Nanobody design against a DUF4279 domain-containing protein from Cyanophyceae

Target, the DUF4279 domain-containing protein: MKSEISAAFVITDFDYDPNEITSILGILPTRTSRIGDLIGKSILRRKENAWVLKSQLEQSADIESHIKDVLARLQPSWEKLVEICSQYYTEISCVIYCYDQQSPAIHFNKAIIRSAFELNAQISVDYYCLHKSR

Starting nanobody, numbered sequentially rather than by an antibody scheme: QVQLVETGGGLVQPGGSLRLSCTASGFTDRPHIMYWVRQAPGKGLEWLSGILFDDSYKSYARSVKGRFTISRDNAKNTLYLQMNSLQPDDTAVYFCVKAEQISRRLLFFDYWGQGTQVTVSS

A model of the two together, with the target as the first chain:
Amino acid sequence: MKSEISAAFVITDFDYDPNEITSILGILPTRTSRIGDLIGKSILRRKENAWVLKSQLEQSADIESHIKDVLARLQPSWEKLVEICSQYYTEISCVIYCYDQQSPAIHFNKAIIRSAFELNAQISVDYYCLHKSR
Amino acid sequence: QVQLVETGGGLVQPGGSLRLSCTASGFTDRPHIMYWVRQAPGKGLEWLSGILFDDSYKSYARSVKGRFTISRDNAKNTLYLQMNSLQPDDTAVYFCVKAEQISRRLLFFDYWGQGTQVTVSS
């Protein structure tokens, strides 16, 4: 079974409505989180604002392709994005599910590393090795 | 088109046991984190237990730790909640929930089942 990979760009730790980031950048996020919003159907409330842009690629795409997709979608407002990112926590977040011990390559080319540095962003990889069912 | 279907609820006497099942269908990808939650009459939702699909991570609320056990059967694409030592205040509708993990700090709970009723009464 082929590994499943996703990636997103995340901004957190700002203290205003995520829609303000959307307005500044002119980029629709994939998801937002607002302090005080209910979590699902629970009585728990989110304690942080977040602005999230996920890769649009299929989960079968490799990690580098996912990151390039996200970065390409951020390009139109790069200068404004860099200014926002200098003030807050930012992250390129990758999640990998690996099946049957078939580990995907994890590679970050120089362009990705440069972009992460410019965005003051950490790169995180959450890696899960799933057991074969049977 | 993702569907989660809970079964196994019913009426049980105090001190009794039940096993709930949650069957996942319509997925082309595997669930990453699954949870059991419940809603008692006139109350809000209570998060009970969570499991990563490969069982490398399990968690339990204090109210159920030691009495409830979460598990999975990947061959049947089914999540279980074994509930022992049931008491009247465990009476609730029980739901399974799939969460998408965006980062270490962000989980989104996108998919919910329709629920199964558990009633603990003499």

All structures and binding effects here are computed, not measured.

Trial 1 is F108E/D110K, in CDR3. Phe108 rests against target Arg31 and Arg46, and the binder's Asp110 forms a salt bridge with that same Arg31. For binding to the target, the pair is predicted to be harmful, so the starting sequence remains the working design. The variant cannot be placed reliably. Lost aromatic packing and a lysine facing an arginine are both plausible causes.

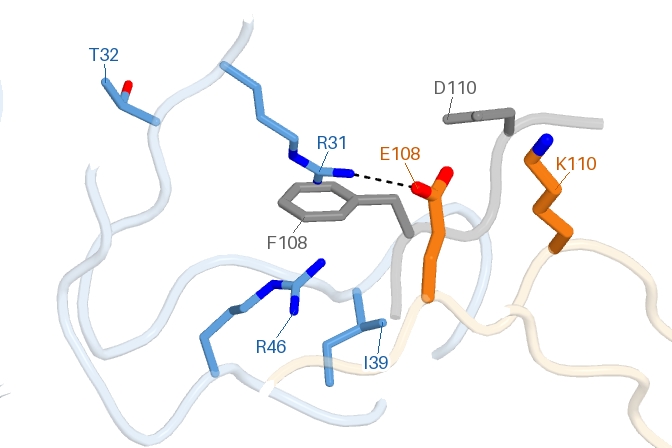
F108E/D110K with target Arg31, Thr32, Ile39 and Arg46, showing old side chains in gray, new ones in orange and target residues in blue. In every panel, a dashed line is a polar contact in that particular model; the discussion ignores those that don't recur across predictions.

Trial 2 is H32Y/F53H. His32 in CDR1 touches target Tyr97, while Phe53 in CDR2 has no consistent partner. In the model, the variant looks like neither a better nor a worse binder than the working design, and it is not adopted. Neither new residue holds a contact, which suggests that the histidine's packing contributes little in this design.

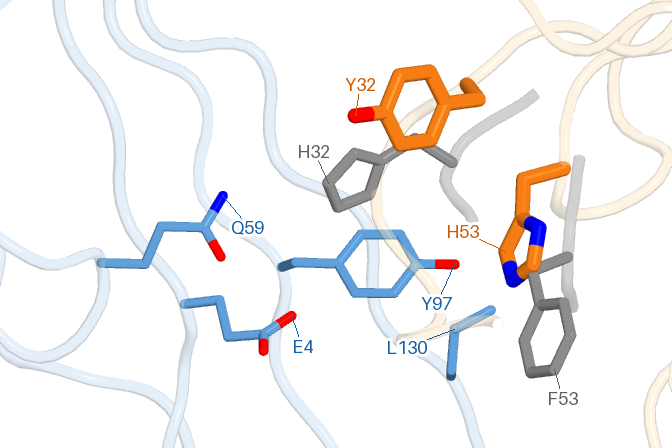
H32Y/F53H with target Glu4, Gln59, Tyr97 and Leu130.

Trial 3 is L52W/D110M. Leu52 in CDR2 lies against target Tyr97 and Tyr128, and the binder's Asp110 pairs with target Arg31. The variant is one to drop, as it is predicted to bind worse. No dependable pose emerges. Methionine cannot keep the salt bridge, and tryptophan may be too bulky beside the tyrosines.

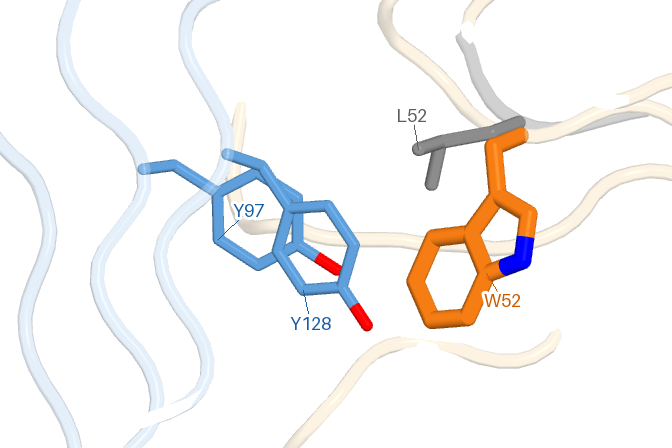
L52W laid onto the earlier design's pose, with target Tyr97 and Tyr128.

Trial 4 is Q101M/L106Y, in CDR3. Gln101 hydrogen-bonds to target Tyr128, and binder Leu106 touches target Ala50. The entry for computed binding is a regression from the working design, which stands. The new contacts are uncertain. The cost may come from removing a polar group at 101 or crowding a larger ring in at 106.

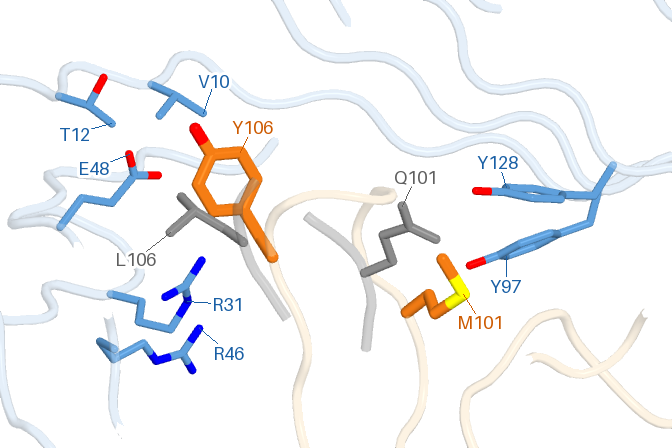
Q101M/L106Y with target residues including Arg31, Arg46, Tyr97 and Tyr128.

Trial 5 is D54E/I102L. Asp54 in CDR2 grazes target Leu130 and His131. Ile102 in CDR3 sits against target Arg31, Val52 and Lys54, with a backbone hydrogen bond to target Ser93. The takeaway is that predicted binding deteriorates, and both changes are discarded. The model settles on no clear pose. Both swaps preserve chemical character, so shape or length may matter, perhaps most at the closely packed isoleucine.

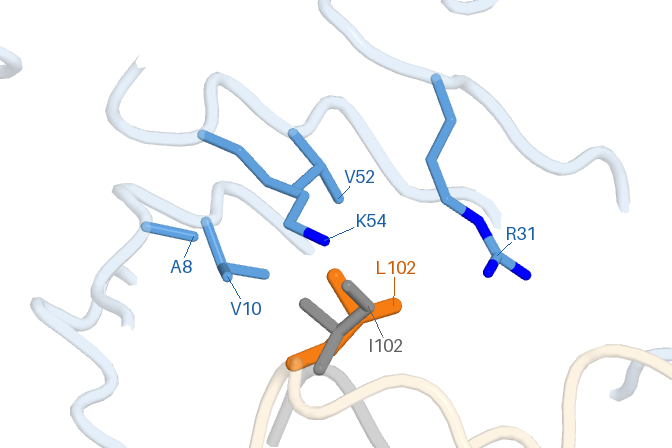
I102L with target Ala8, Val10, Arg31, Val52 and Lys54.

Trial 6 is R105A/L107Q, in CDR3. Arg105 forms salt bridges with target Asp13 and Glu48, and the backbone of binder Leu107 bonds to target Arg46. For modelled binding, the pair is beneficial and enters the working design. Gln107 keeps the backbone bond, while Ala105 has no lasting partner. Binder Leu106 leaves target Ala50, and binder His32 gains hydrogen bonds to target Glu4 and Tyr99. The salt bridges appear dispensable, and the gain may come indirectly through CDR1.

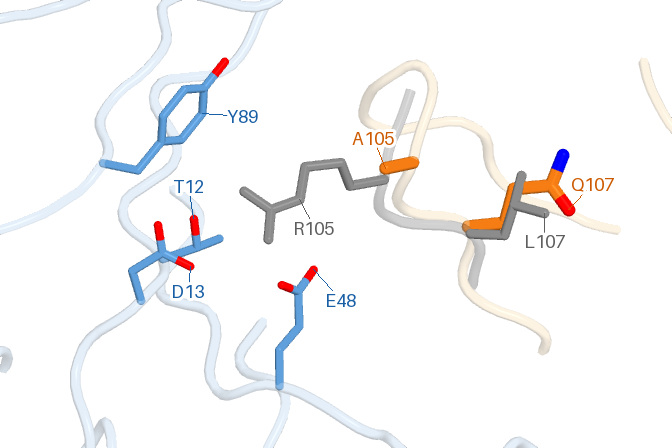
R105A/L107Q with target Thr12, Asp13, Glu48 and Tyr89.

Trial 7 is I102T/S103K. Ile102 contacts target Val52, Lys54 and Ser93, while its neighbor Ser103 brushes target Glu91, Ser93 and Asp126. In prediction, the variant looks like a far worse binder than the working design and is set aside. Its placement is unresolved. Threonine keeps isoleucine's branching but offers less hydrophobic surface, a possible cause that cannot be separated from the added lysine.

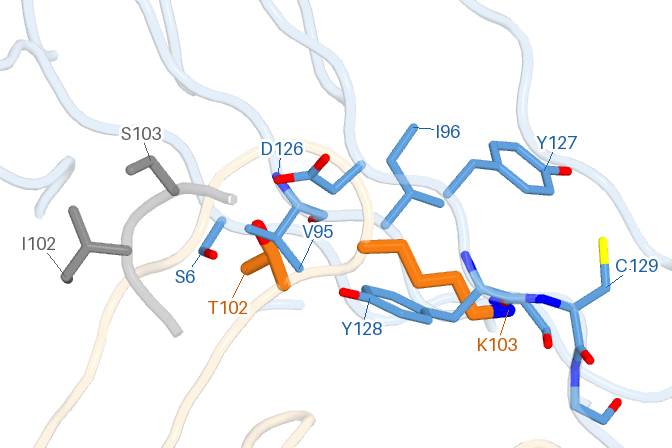
I102T/S103K laid onto the earlier design's pose, with target residues including Val95, Asp126 and Tyr128.

Trial 8 is Q101R/R104P. Gln101 hydrogen-bonds to target Tyr128, and binder Arg104 holds target Asp126 through packing, a salt bridge and a backbone bond. The variant is a keeper, expected to bind better, and becomes the working design. The pose shifts. Arg101 takes over the salt bridge and lies along target Tyr97 and Tyr128, while Pro104 still touches the aspartate. Binder Tyr35 and Gly50 now reach target Tyr128, although binder Arg30 loses target Glu4. Arginine probably suits position 101 because it can meet both the acid and the aromatic rings, and proline may stiffen the loop.

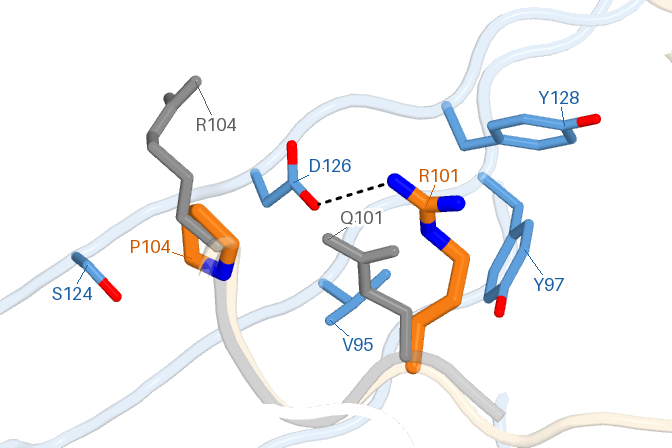
Q101R/R104P with target Val95, Tyr97, Ser124, Asp126 and Tyr128.

Trial 9 is Y57G/S59T, in CDR2. Tyr57 nestles among target Met1, Tyr99, Asp100, Leu130, His131 and Lys132, hydrogen-bonding to the aspartate. Binder Ser59 touches target Tyr128 and Leu130 and bonds to the backbone of target Cys129. The entry for predicted binding is a regression, and the working design stays. Neither replacement keeps a stable contact, and the pose moves. Glycine probably leaves the ring's space unfilled, though threonine's extra methyl may also interfere.

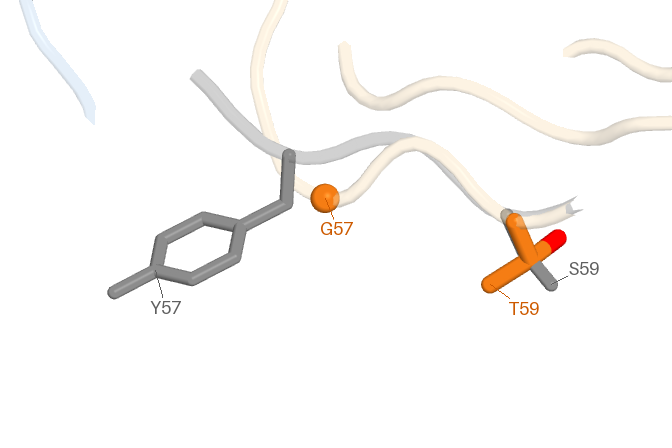
Y57G/S59T with the old binder laid onto the new pose and no target residue near enough to draw.

Trial 10 is K58S/F108L. Lys58 in CDR2 pairs backbone to backbone with target His131 and touches target Ser133. Phe108 in CDR3 covers target Arg31, Thr32, Ser33 and Val52. The takeaway is that computed binding deteriorates sharply, so neither change is kept. There is no trustworthy pose to inspect. Leucine may cover this strand surface less well than a flat ring, and the serine could share the blame.

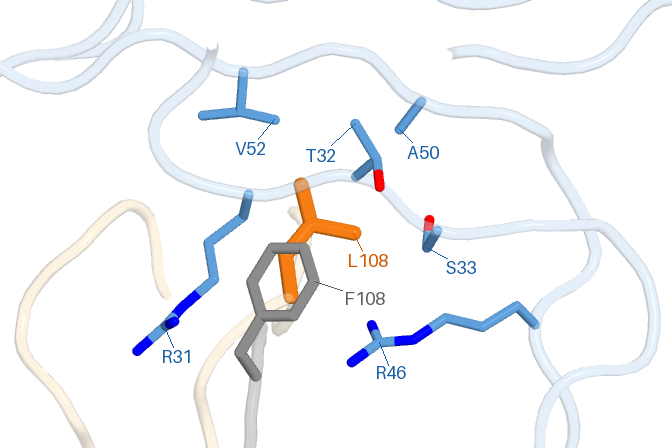
F108L with target Arg31, Thr32, Ser33, Arg46, Ala50 and Val52.

Trial 11 is G50A/P104V. The backbone of Gly50 in CDR2 bonds to target Tyr128, and Pro104 in CDR3 rests on target Asp126. For predicted binding, the pair is inconsequential and is not carried forward. Val104 keeps the packing. Binder Ala50 and Ser59 lose target Tyr128, while binder Tyr35 trades it for a hydrogen bond to target Tyr97. Valine seems an adequate substitute for proline, and the new bond may offset the losses.

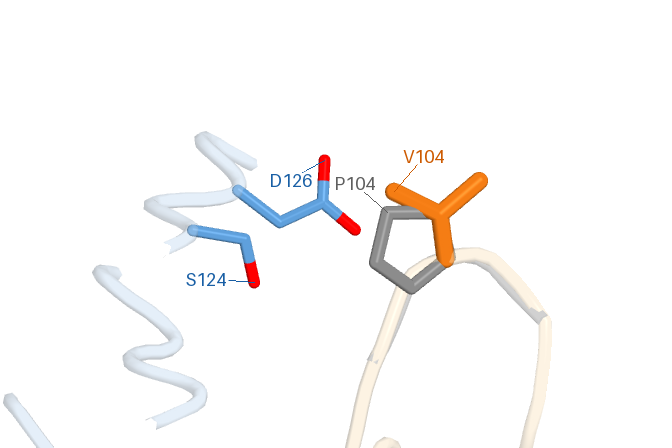
P104V with target Ser124 and Asp126.

Trial 12 is D55G/A105R. Asp55 in CDR2 bonds through its backbone to target Ser133, and Ala105 in CDR3 has no regular contact. In the model, the variant looks like a better binder than the working design and replaces it. Gly55 keeps the backbone bond, and the restored Arg105 only skims target Tyr89. These contacts do not explain the gain, though glycine might ease the turn of CDR2.

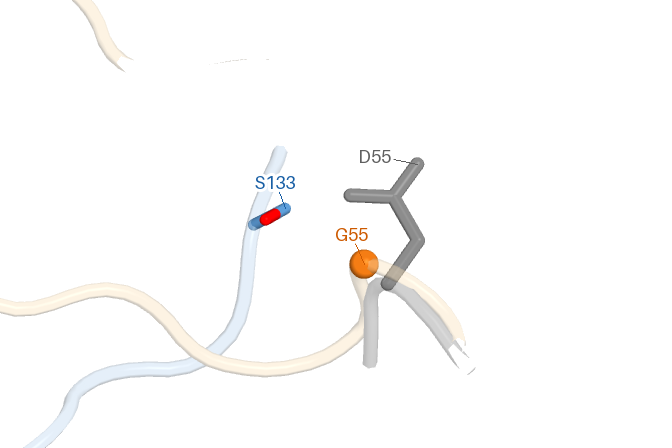
D55G with target Ser133.

Trial 13 is Y57M/S59D. Tyr57 fills the site around target Tyr99, Asp100 and Leu130, and binder Ser59 bonds to the backbone of target Cys129. The variant is dropped, as it is predicted to bind far worse. Met57 merely grazes target Tyr128, and binder Asp59 finds no stable partner. Methionine lacks tyrosine's ring and hydroxyl, and charged aspartate cannot donate a hydrogen bond as serine can, so either could loosen CDR2.

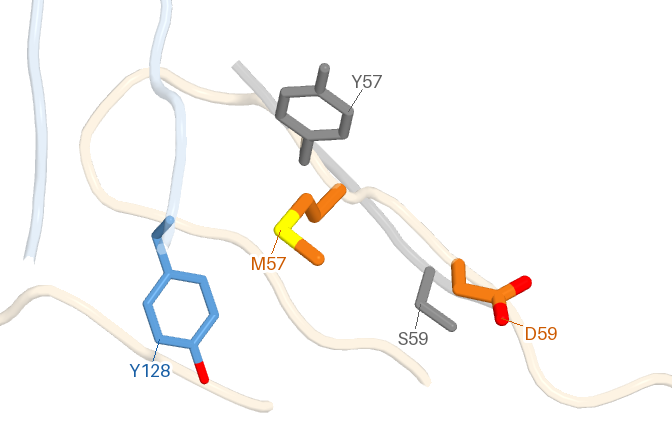
Y57M/S59D with target Tyr128, the old binder laid onto the new pose.

Trial 14 is E100G/P104S, in CDR3. Glu100 forms salt bridges with target Arg31 and Lys54, and binder Pro104 touches target Asp126. The entry for modelled binding is a large regression, leaving the working design as it is. In a shifted pose, Gly100 holds nothing and Ser104 only brushes target Val95. Losing the charge pairing is a likely cause, and both changes may make the loop floppier.

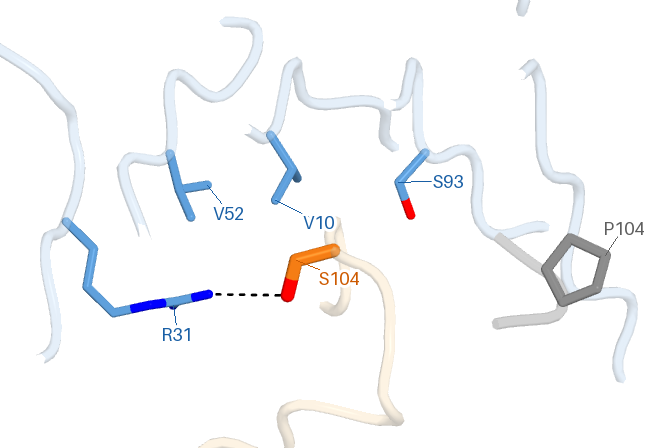
P104S with target Val10, Arg31, Val52 and Ser93, the old binder laid onto the new pose.

Trial 15 is Y35N/S56G. Tyr35 in CDR1 hydrogen-bonds to target Tyr97 and leans on target Tyr128, while Ser56 in CDR2 pairs backbones with target Ser133. The takeaway is that expected binding deteriorates greatly, and the pair is rejected. Asn35 makes no lasting contact, and Gly56 only skims target His131 and Lys132. Asparagine is probably too short to reach the tyrosines, and consecutive glycines may leave CDR2 too flexible.

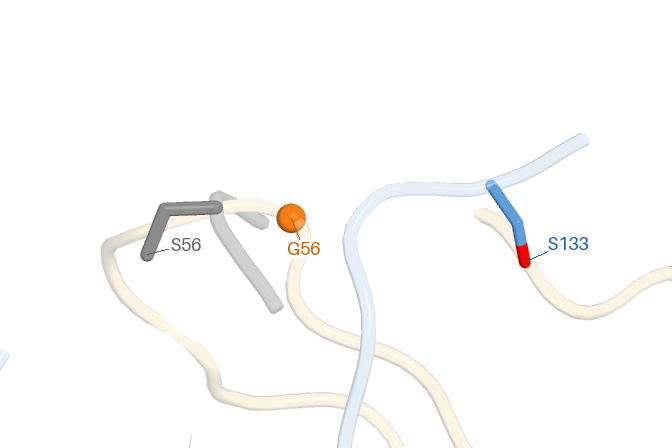
S56G with target Ser133.

Trial 16 is H32Y/Q107I. His32 now packs against and hydrogen-bonds to target Glu4, and the backbone of binder Gln107 bonds to target Arg46. For binding, the pair is predicted to be very harmful and is not kept. Ile107 preserves the backbone bond, but Tyr32 has no steady partner and CDR2 loses contacts. Tyrosine may have been tolerated in trial 2 because the histidine then had no such hydrogen bond to lose.

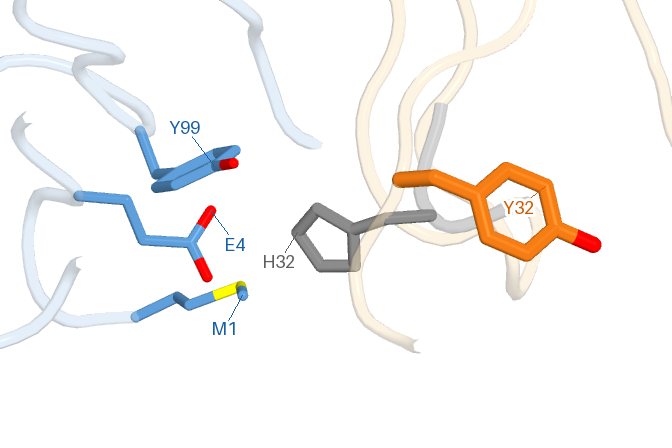
H32Y with target Met1, Glu4 and Tyr99.

Trial 17 is H32Y/Q107L, again replacing the binder's partners for target Glu4 and Arg46. In prediction, the variant looks like a much worse binder than the working design, which is retained. Leu107 keeps the backbone bond, and Tyr32 again fails to engage. The shared tyrosine is the likelier cause, but both trials also replace Gln107 with a hydrophobic residue, so neither isolates it.

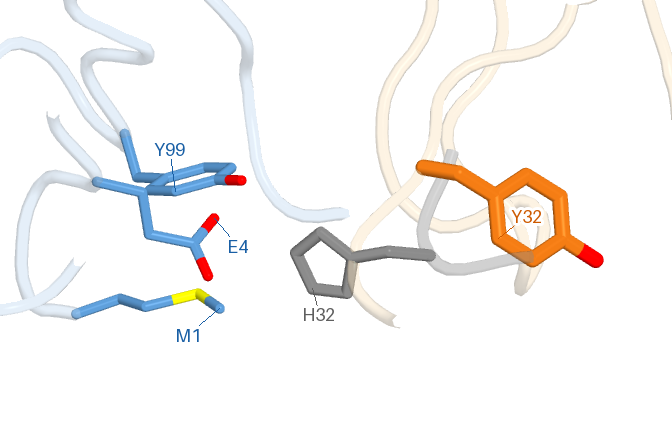
H32Y in the H32Y/Q107L variant, with target Met1, Glu4 and Tyr99.

Trial 18 is Y35E/Y57E. Tyr35 meets target Tyr97 and Tyr128, and binder Tyr57 occupies the site beside target Tyr99 and Asp100. The variant is one to drop, computed to bind far worse. Neither glutamate holds on to the target. The loss of aromatic packing probably matters, and Glu57 may also be repelled by target Asp100.

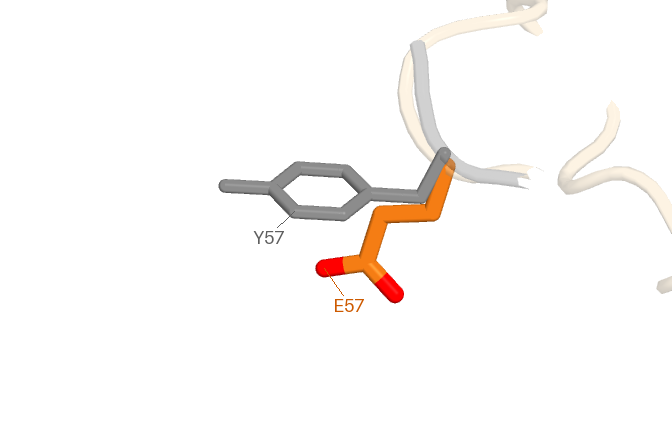
Y57E with the old binder laid onto the new pose and no target residue near enough to draw.

The best design overall comes from trial 12 and is predicted to bind far better than the start, with a confidently modelled interface. It carries D55G/Q101R/R104P/L107Q, position 105 having returned to arginine.

Final sequence: QVQLVETGGGLVQPGGSLRLSCTASGFTDRPHIMYWVRQAPGKGLEWLSGILFDGSYKSYARSVKGRFTISRDNAKNTLYLQMNSLQPDDTAVYFCVKAERISPRLQFFDYWGQGTQVTVSS

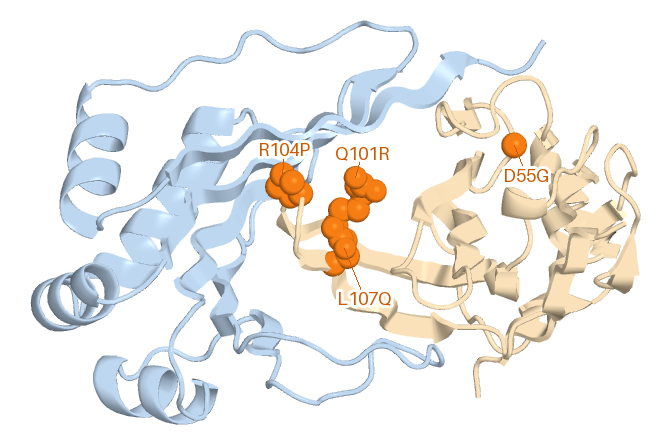
The whole final complex, with the target pale blue, the binder pale orange and side chains that differ from the start as orange spheres.

The predictions favor a CDR3 that matches the target's charges, with acidic Glu100 at target Arg31 and Lys54, binder Asp110 also at that arginine, and binder Arg101 at target Asp126. They favor hydrophobic Ile102 and aromatic Phe108 over the strands around target Val52, and a compact proline or valine at binder position 104. In the other loops, they favor binder Tyr35 against target Tyr97 and Tyr128, binder Tyr57 between target Tyr99 and Leu130, and binder His32 bonded to target Glu4. CDR2 follows the target's C-terminal stretch through backbone bonds, with glycine at 55 and a small hydroxyl side chain at 59.

Because the changes come in pairs, each single-position preference is an inference. On that footing, the predictions argue against removing the binder's rings at 35, 57 and 108, neutralizing or reversing its acids at 100 and 110, reshaping Ile102, or replacing His32 with tyrosine once it engages the target's glutamate.